# Redesigning a minibinder against a SnoaL-like domain-containing protein

The target, a SnoaL-like domain-containing protein: MTPNEALITKFYTAFSNSDFKTMAECYHPKVHFIDPAFGLLKGEQVSKMWEMLLSRSKGNIKIEFFDVKADEFTGSAKWVATYNFSKTNRTVVNRISAEFTFQDGLIIKHADSFDVWKWSKQAFGTTGYLLGWTGFFHKKIQQQALLSLKKFQESK

The starting binder: MTEERLQRFIDAAIRRERRARRGDPGYPGYDLDLIERARRRGLSGEQIFELAILYAIAVLDQPDDSDPDEYAAIPDRIDEEIDELRRRR

A model of the two together, with the target as the first chain:
């Protein structure tokens, strides 16, 4: 296992144990993160986002990961989050592909991708089917995700 | 998108969600029930999309720590919107 493969493994093992502090230690201070839900986050926002997600799940999120690969410069993994979307009380099984870039033995770029329409169908049902492919719905999701993160950062 | 195409798209959504409900006795069908009622009341495809948007906004605007009673009330609020939309025609 290369050092960067071990770093990715440490990140997701920590995630699966709700250990957001160890997750934060895997990031370079100047990290950039991007995914469909939050858009672009930088620096401490990234670690706070994971802390928020874990605290809101109250231990009810299940994380599985596999296909960890990395060289000196880049890496990848696949992971699956299973949780209850509280706003609709629906179970979501979200399958995510992660891409990483490393600097100084730390993650400096992290990009997650997943099928937003598939996520929407799970989280919202019929409404997700009708709206989940639209830019309007994606923007509304992102607005609410960022508002939640802002509130979480202000409360801590 | 023509009304005919929009109604076919809505039909596909309803069929897929009905299949999901049959496979899961605990399936929370709030929005499926709302959309099906709108169809039976004769709302146009555009009106049904408007209701879907209202539902999505109401759900997403709920505080992260809202209690289940508040989530359970969302369909009733939207049902009132269906009645209002029909009266404006």
């Amino acid at each position: 296992m290369t050092p960067n493969e071990a770093l990715i493994t440490k990140f997701y093992t920590a995630f699966s144990n709700s250990d957001f502090k160890t997750m934060a230690e895997c990031y370079h201070p100047k990290v950039h993160f991007i995914d469909p839900a939050f858009g672009l986050l930088k620096g401490e926002q990234v670690s706070k986002m994971w802390e928020m997600l874990l605290s809101r799940s109250k231990g009810n999120i299940k994380i599985e990961f596999f296909d960890v690969k990395a060289d000196e410069f880049t890496g990848s993994a696949k992971w699956v989050a299973t949780y209850n979307f509280s706003k609709t009380n629906r179970t979501v099984v979200n399958r995510i592909s992660a891409e990483f870039t490393f600097q100084d033995g730390l993650i400096i770029k992290h990009a997650d991708s997943f099928d937003v329409w598939k996520w929407s169908k799970q989280a919202f049902g019929t409404t997700g089917y009708l709206l989940g492919w639209t830019g309007f719905f994606h923007k509304k999701i992102q607005q609410q995700a960022l508002l939640s993160l802002k509130k979480f950062q202000e409360s801590k | 998108m023509t009304e005919e195409r929009l109604q076919r798209f809505i039909d596909a959504a309803i069929r897929r969600e009905r299949r999901a409900r049959r496979g899961d006795p605990g399936y929370p069908g709030y929005d499926l029930d709302l959309i099906e009622r709108a169809r039976r009341r004769g709302l146009s495809g555009e009106q049904i999309f408007e209701l879907a948007i209202l539902y999505a906004i109401a759900v997403l605007d709920q505080p992260d720590d809202s209690d289940p009673d508040e989530y359970a009330a969302i369909p009733d609020r939207i049902d009132e919107e269906i009645d209002e939309l029909r009266r404006r025609r």

All structures and binding outcomes described here were predicted by a model rather than measured.

## Design 1: A13L and A56Q

In the starting binder, Ala13 in helix 1 rested against target Tyr129 and Leu130, and Ala56 in helix 3 against target Phe137. Replacing both ranked far worse, so the start remained the incumbent. The binder could not be placed reliably, perhaps because the larger side chains crowded a close-fitting surface.

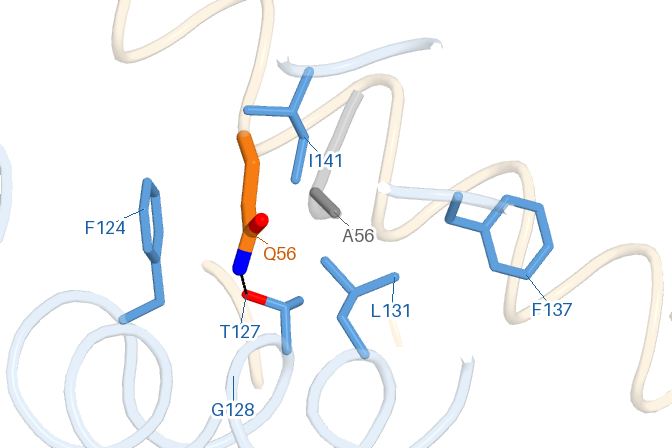
A56Q, with the old side chain gray, the new one orange and target residues, including Phe124, Leu131 and Phe137, blue. Throughout, dashed lines are the polar contacts of just the one model drawn; the discussion ignores those that don't recur across predictions.

## Design 2: F9M and I35L

Phe9 in helix 1 contacted target Trp117, Tyr129, Leu130 and Trp133, while Ile35 in helix 2 met target Thr126. Predicted binding was essentially unchanged, and the incumbent stayed. Met9 kept only Trp133, and Leu35 still met Thr126, suggesting that the aromatic ring was dispensable.

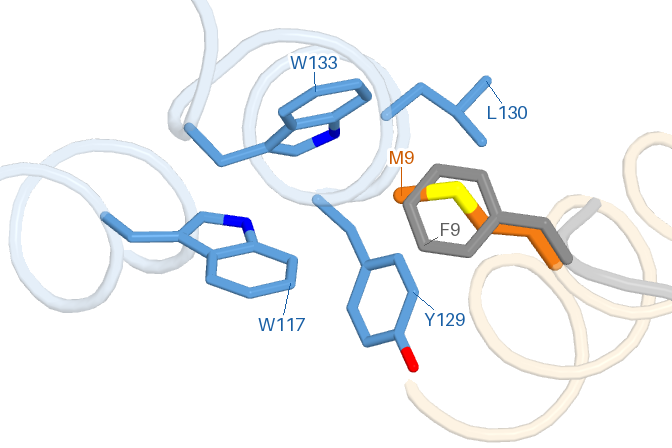
F9M beside target Trp117, Tyr129, Leu130 and Trp133.

## Design 3: F9L and Y27E

Phe9, on that largely aromatic patch, was replaced along with loop residue Tyr27, which hydrogen-bonded to target Arg90. The pair ranked worse and was dropped. Leu9 kept all its partners except Trp117, while Glu27 found no lasting contact. An opposite charge near Arg90 evidently did not guarantee a salt bridge.

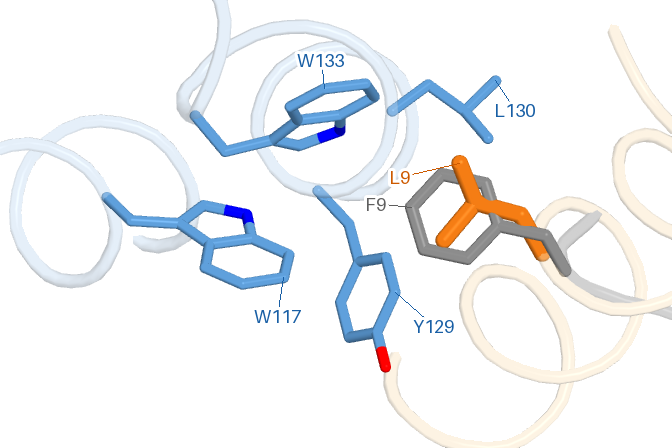
F9L with target Trp117, Tyr129, Leu130 and Trp133.

## Design 4: I10A and E17R

In helix 1, Ile10 grazed target Leu130, and Glu17 formed a salt bridge with target Arg90. These replacements were predicted to impair binding severely and were discarded. No dependable complex emerged. Turning an attractive pair into two facing positive charges was a plausible cause, though I10A may have contributed.

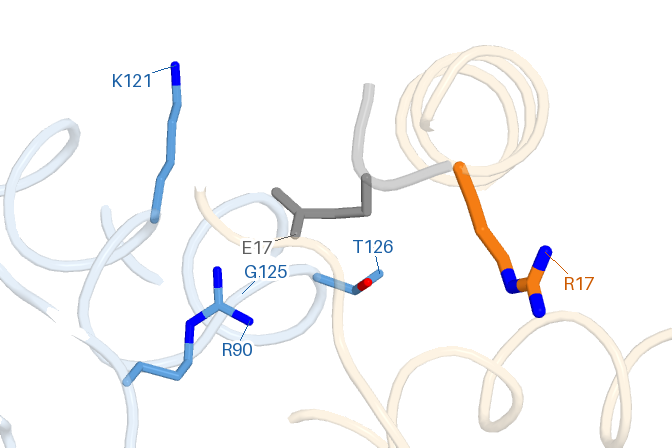
E17R laid onto the earlier pose, near target Arg90, Lys121 and Thr126.

## Design 5: A13L and L32F

Ala13 sat against target Tyr129 and Leu130, and Leu32 in helix 2 brushed target Thr126. The predicted effect was negative, leaving the incumbent in place. Leu13 touched Thr126 and Tyr129, and Phe32 just reached target Arg90. Binder Glu17 lost its packing against target Gly125 and Thr126, so the added bulk may have shifted helix 1.

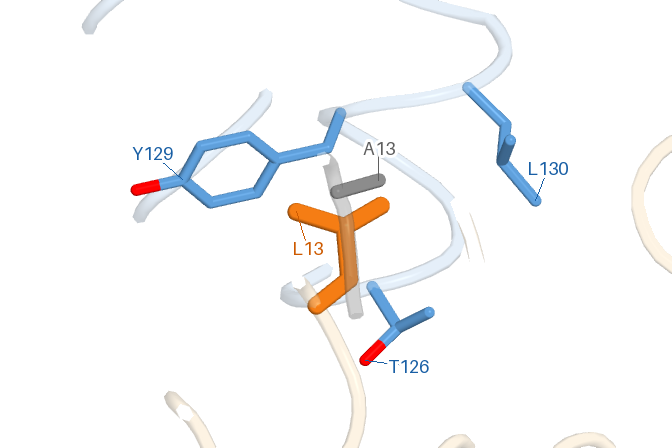
A13L among target Thr126, Tyr129 and Leu130.

## Design 6: Q62P and Y71L

Loop residue Gln62 hydrogen-bonded through its backbone to target Lys87, which Tyr71 in helix 4 also touched. The design was computed to be strongly unfavorable and was set aside. Neither new residue held a target contact. Proline restricts the backbone and lacks an amide hydrogen, which could explain the missing bond.

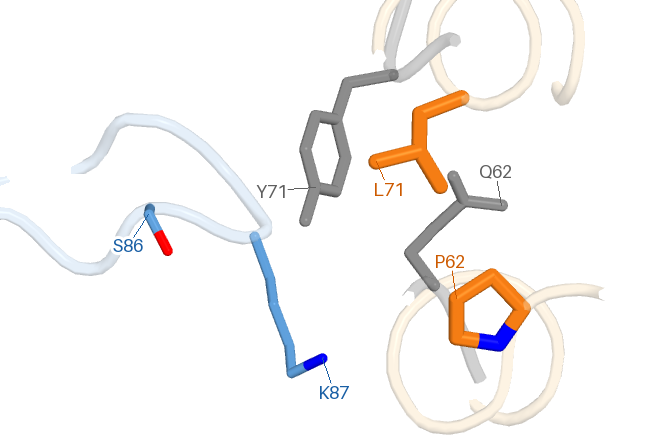
Y71L and Q62P near target Ser86 and Lys87.

## Design 7: I10W and A13L

Ile10 lay at the edge of target Leu130, and Ala13 against both Leu130 and Tyr129. With both enlarged, the design ranked far worse and was not kept. Both new side chains packed against Leu130, but binder Asp31 lost its bond to the backbone of target Thr127. Extra hydrophobic bulk may have disturbed the polar contacts nearby.

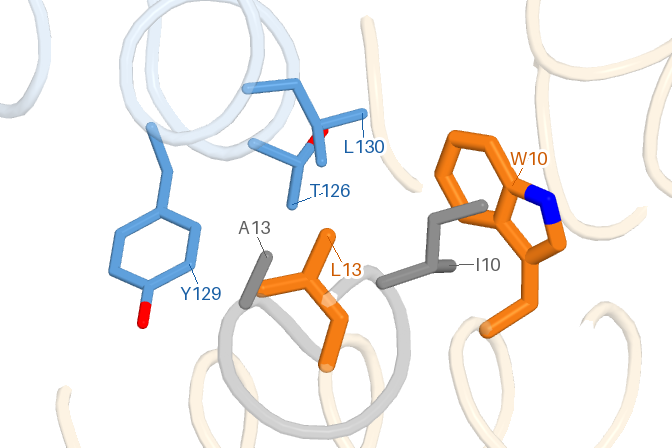
A13L and I10W beside target Thr126, Tyr129 and Leu130.

## Design 8: D31N and P63W

Asp31 in helix 2 hydrogen-bonded to the backbone of target Thr126 and Thr127, while loop residue Pro63 skimmed target Lys87. Predicted binding was greatly reduced, and the incumbent stood. Trp63 reached target Phe85, Trp119 and Gln144. Asn31 still bonded to the Thr127 side chain, but its backbone partner became target Phe124. A neutral amide may suit this site less than a carboxylate, although tryptophan could also have distorted its own loop.

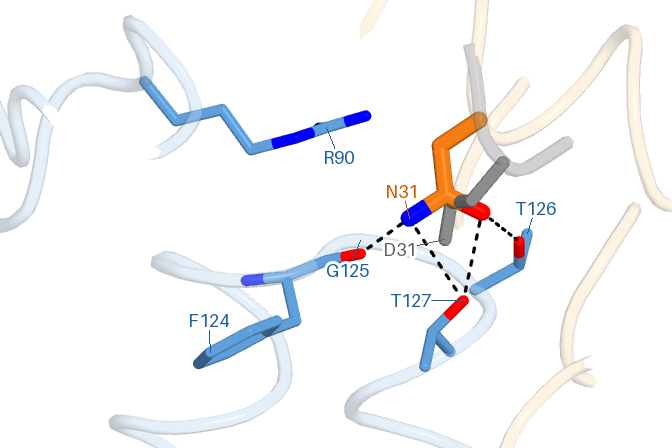
D31N with target Arg90, Phe124, Thr126 and Thr127.

## Design 9: E17D and Q62A

Glu17 paired with target Arg90 and lay against Gly125 and Thr126, while the Gln62 backbone bonded to target Lys87. This design ranked better and became the incumbent. Asp17 kept the salt bridge and added hydrogen bonds to the backbone and side chain of Thr126. Ala62 preserved the backbone bond, and binder Asp31 gained a salt bridge to Arg90. The shorter acid probably fitted more neatly, but neither replacement was tested alone.

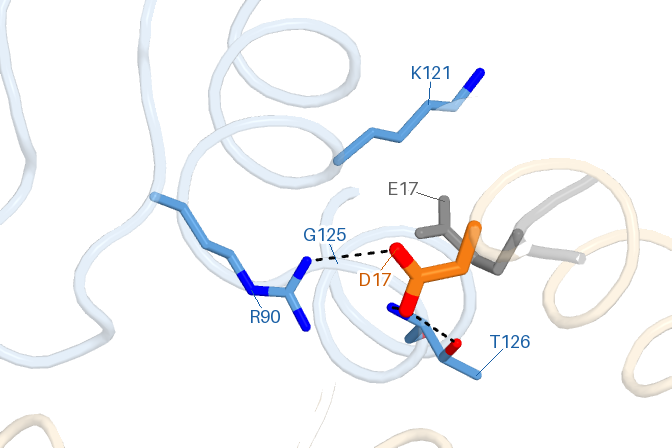
E17D beside target Arg90, Gly125 and Thr126.

## Design 10: Y27T and Y30D

Of these loop tyrosines, Tyr27 hydrogen-bonded to target Arg90 and Tyr30 only brushed it. The predicted effect was about neutral, so neither replacement was adopted. Thr27 lost contact and Asp30 stayed marginal, suggesting that the Tyr27 bond was not essential.

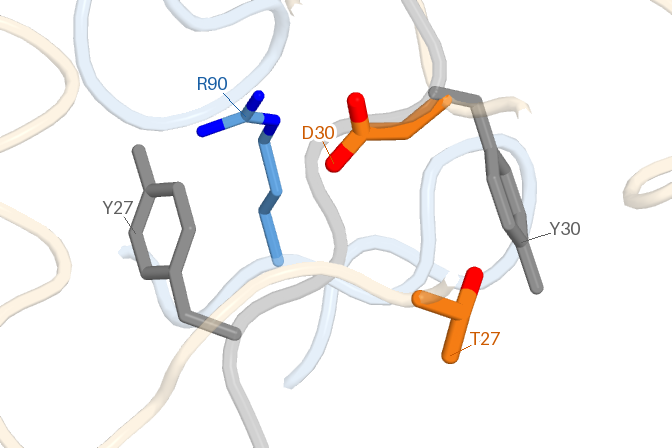
Y27T and Y30D near target Arg90, with the old binder laid onto the new pose.

## Design 11: L32A and I35E

In helix 2, Ile35 leaned on target Thr126, which Leu32 touched lightly. The design ranked far worse and was dropped. With no trustworthy complex, the cause was uncertain, but removing two hydrophobic side chains may have loosened this helix's packing.

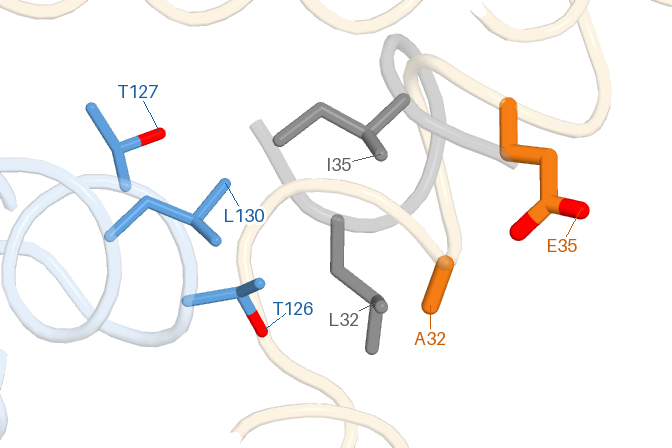
I35E and L32A with target Thr126, Thr127 and Leu130.

## Design 12: F9W and R16D

Phe9 occupied the target's aromatic patch, and Arg16 in helix 1 touched target Tyr129 and bonded to the backbone of Lys121. The pair was predicted to impair binding sharply, and the incumbent remained. Asp16 formed a salt bridge with Lys121, but Trp9 lost target Trp117 and Trp133. The larger ring may have fitted poorly, or arginine's reach mattered more than matching charges.

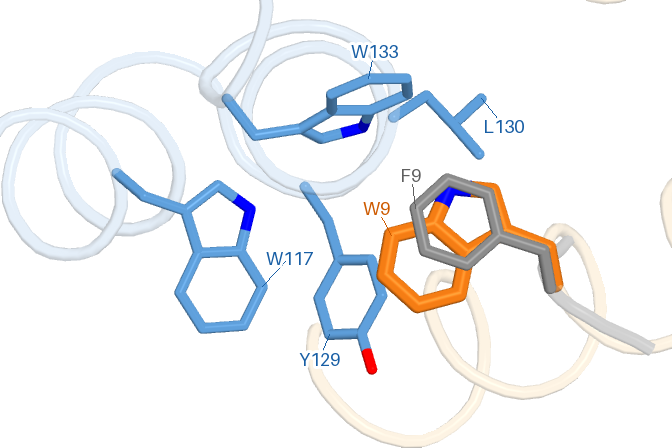
F9W among target Trp117, Tyr129, Leu130 and Trp133.

## Design 13: P28Y and Y71Q

Loop residue Pro28 lay against target Asn89 and Arg90, and Tyr71 against target Ser86 and Lys87. Computed to be unfavorable, the design was left behind. Tyr28 contacted target Lys87, Thr88 and Asn89, while Gln71 kept only Lys87. Binder Val59 lost its backbone bond to Lys87, hinting at a poorer fit around this target loop.

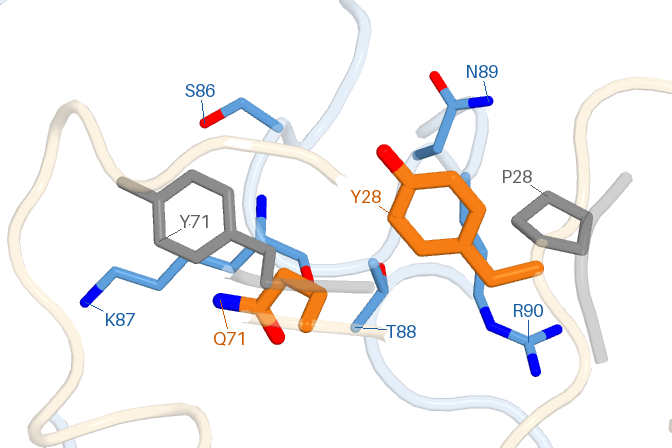
P28Y and Y71Q along target Ser86 to Arg90.

## Design 14: P28H and D31Y

Pro28 touched target Asn89 and Arg90, while Asp31 linked target Arg90, Thr126 and Thr127. The predicted effect was strongly negative, and the incumbent stayed. Neither new side chain made a persistent contact. Tyrosine probably could not reproduce the compact, charged network around aspartate.

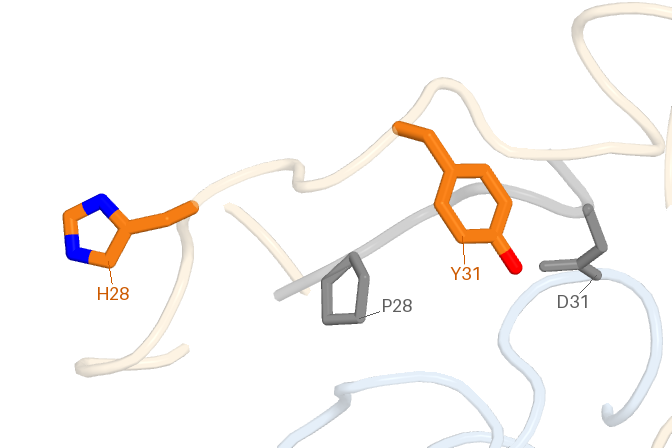
D31Y and P28H, with the old binder laid onto the new pose and no target residue near enough to draw.

## Design 15: D31E and Y71L

Asp31, central to that network, was lengthened, and Tyr71, against target Ser86 and Lys87, lost its ring. Predicted binding was reduced, so both replacements were dropped. Glu31 kept the Arg90 salt bridge but lost the threonine hydrogen bonds, and Leu71 touched only Lys87. Charge alone seemed insufficient at position 31, though Y71L may have shared the cost.

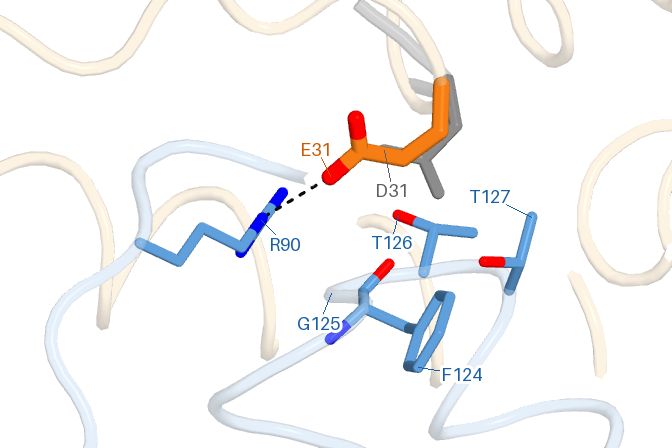
D31E near target Arg90, Phe124, Thr126 and Thr127.

## Design 16: F9M and I57V

Phe9 still covered the target's aromatic patch, and Ile57 in helix 3 met target Phe136. The pair was predicted to improve binding and was carried into a new incumbent. Met9 touched target Leu130 and Trp133, Val57 only grazed Phe136 and Lys140, and binder Tyr30 gained a bond to the backbone of target Asn89. These contacts did not clearly explain the gain. F9M had been neutral alongside I35L, but in a different background.

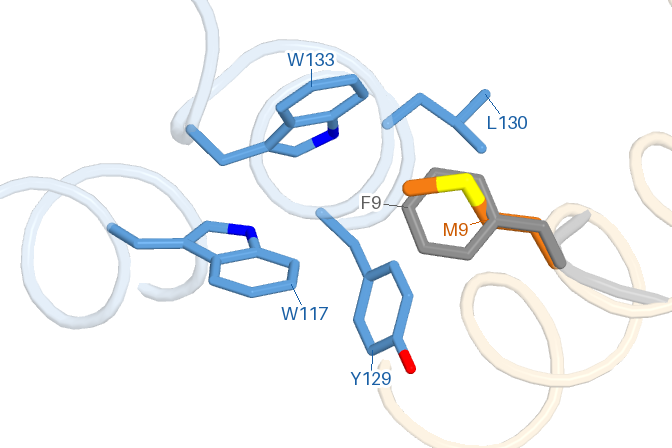
F9M against target Trp117, Tyr129, Leu130 and Trp133.

## Design 17: I14M and A20L

In helix 1, Ile14 skimmed target Thr126, and Ala20 had no consistent partner. The design ranked about level with the incumbent, which was retained. Met14 and Leu20 only brushed target Thr126 and Arg90, respectively, and were probably too peripheral to matter much.

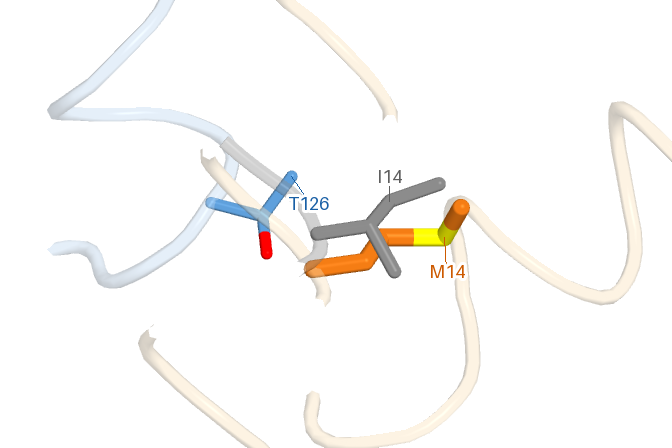
I14M beside target Thr126.

## Design 18: Y30K and V59F

Tyr30 engaged target Asn89 and Arg90, while Val59 in helix 3 nestled against target Lys87, Thr88 and Phe124. This design ranked far worse and was discarded. Phe59 kept the same partners, but Lys30 lost contact. Repulsion from Arg90 or crowding by the new ring could have been responsible.

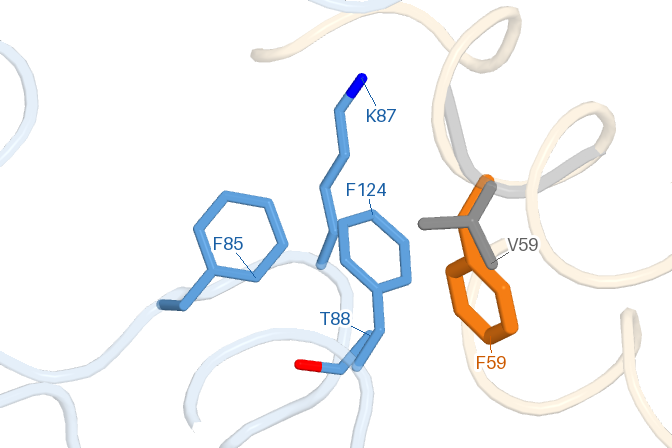
V59F among target Phe85, Lys87, Thr88 and Phe124.

## F9M, E17D, I57V and Q62A together

Design 16 was the overall best, ranking far better than the start, with a confidently predicted interface.

Its sequence: MTEERLQRMIDAAIRRDRRARRGDPGYPGYDLDLIERARRRGLSGEQIFELAILYAVAVLDAPDDSDPDEYAAIPDRIDEEIDELRRRR

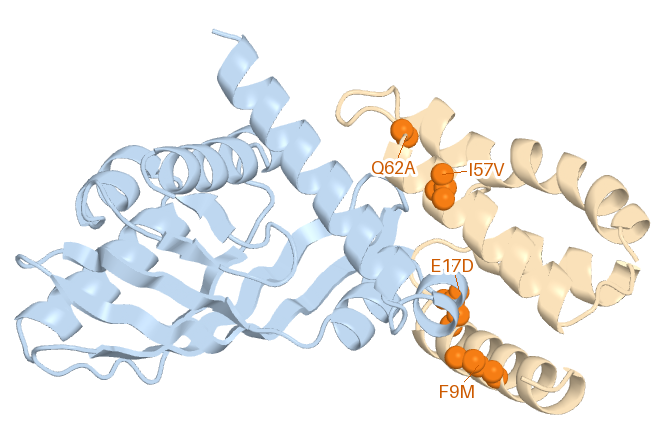
The final complex, with the target pale blue, the binder pale orange and side chains that differ from the start as orange spheres.

## What this target wants from a binder

The predictions favored short acids at binder positions 17 and 31, where aspartates paired with target Arg90 while hydrogen-bonding to Thr126 or Thr127. Nonpolar contacts lay alongside: methionine or phenylalanine at 9 and alanine at 13 faced the patch around target Leu130, while binder Phe49, Ile53, Ala56, Val59 and Leu60 covered target Phe124, Leu131, Phe136 and Phe137. The best design also held target Lys87 with Tyr71 and the backbone around positions 59 to 62, and paired binder Asp61 and Asp64 with target Lys140 and Arg56.

Because replacements came in pairs, lessons about single positions are tentative. The predictions disfavored designs with more bulk at binder positions 9, 13, 56 or 59, positive charge at 17 or 30, an acid at 35, proline at 62, or any tested substitute for Asp31 or Tyr71.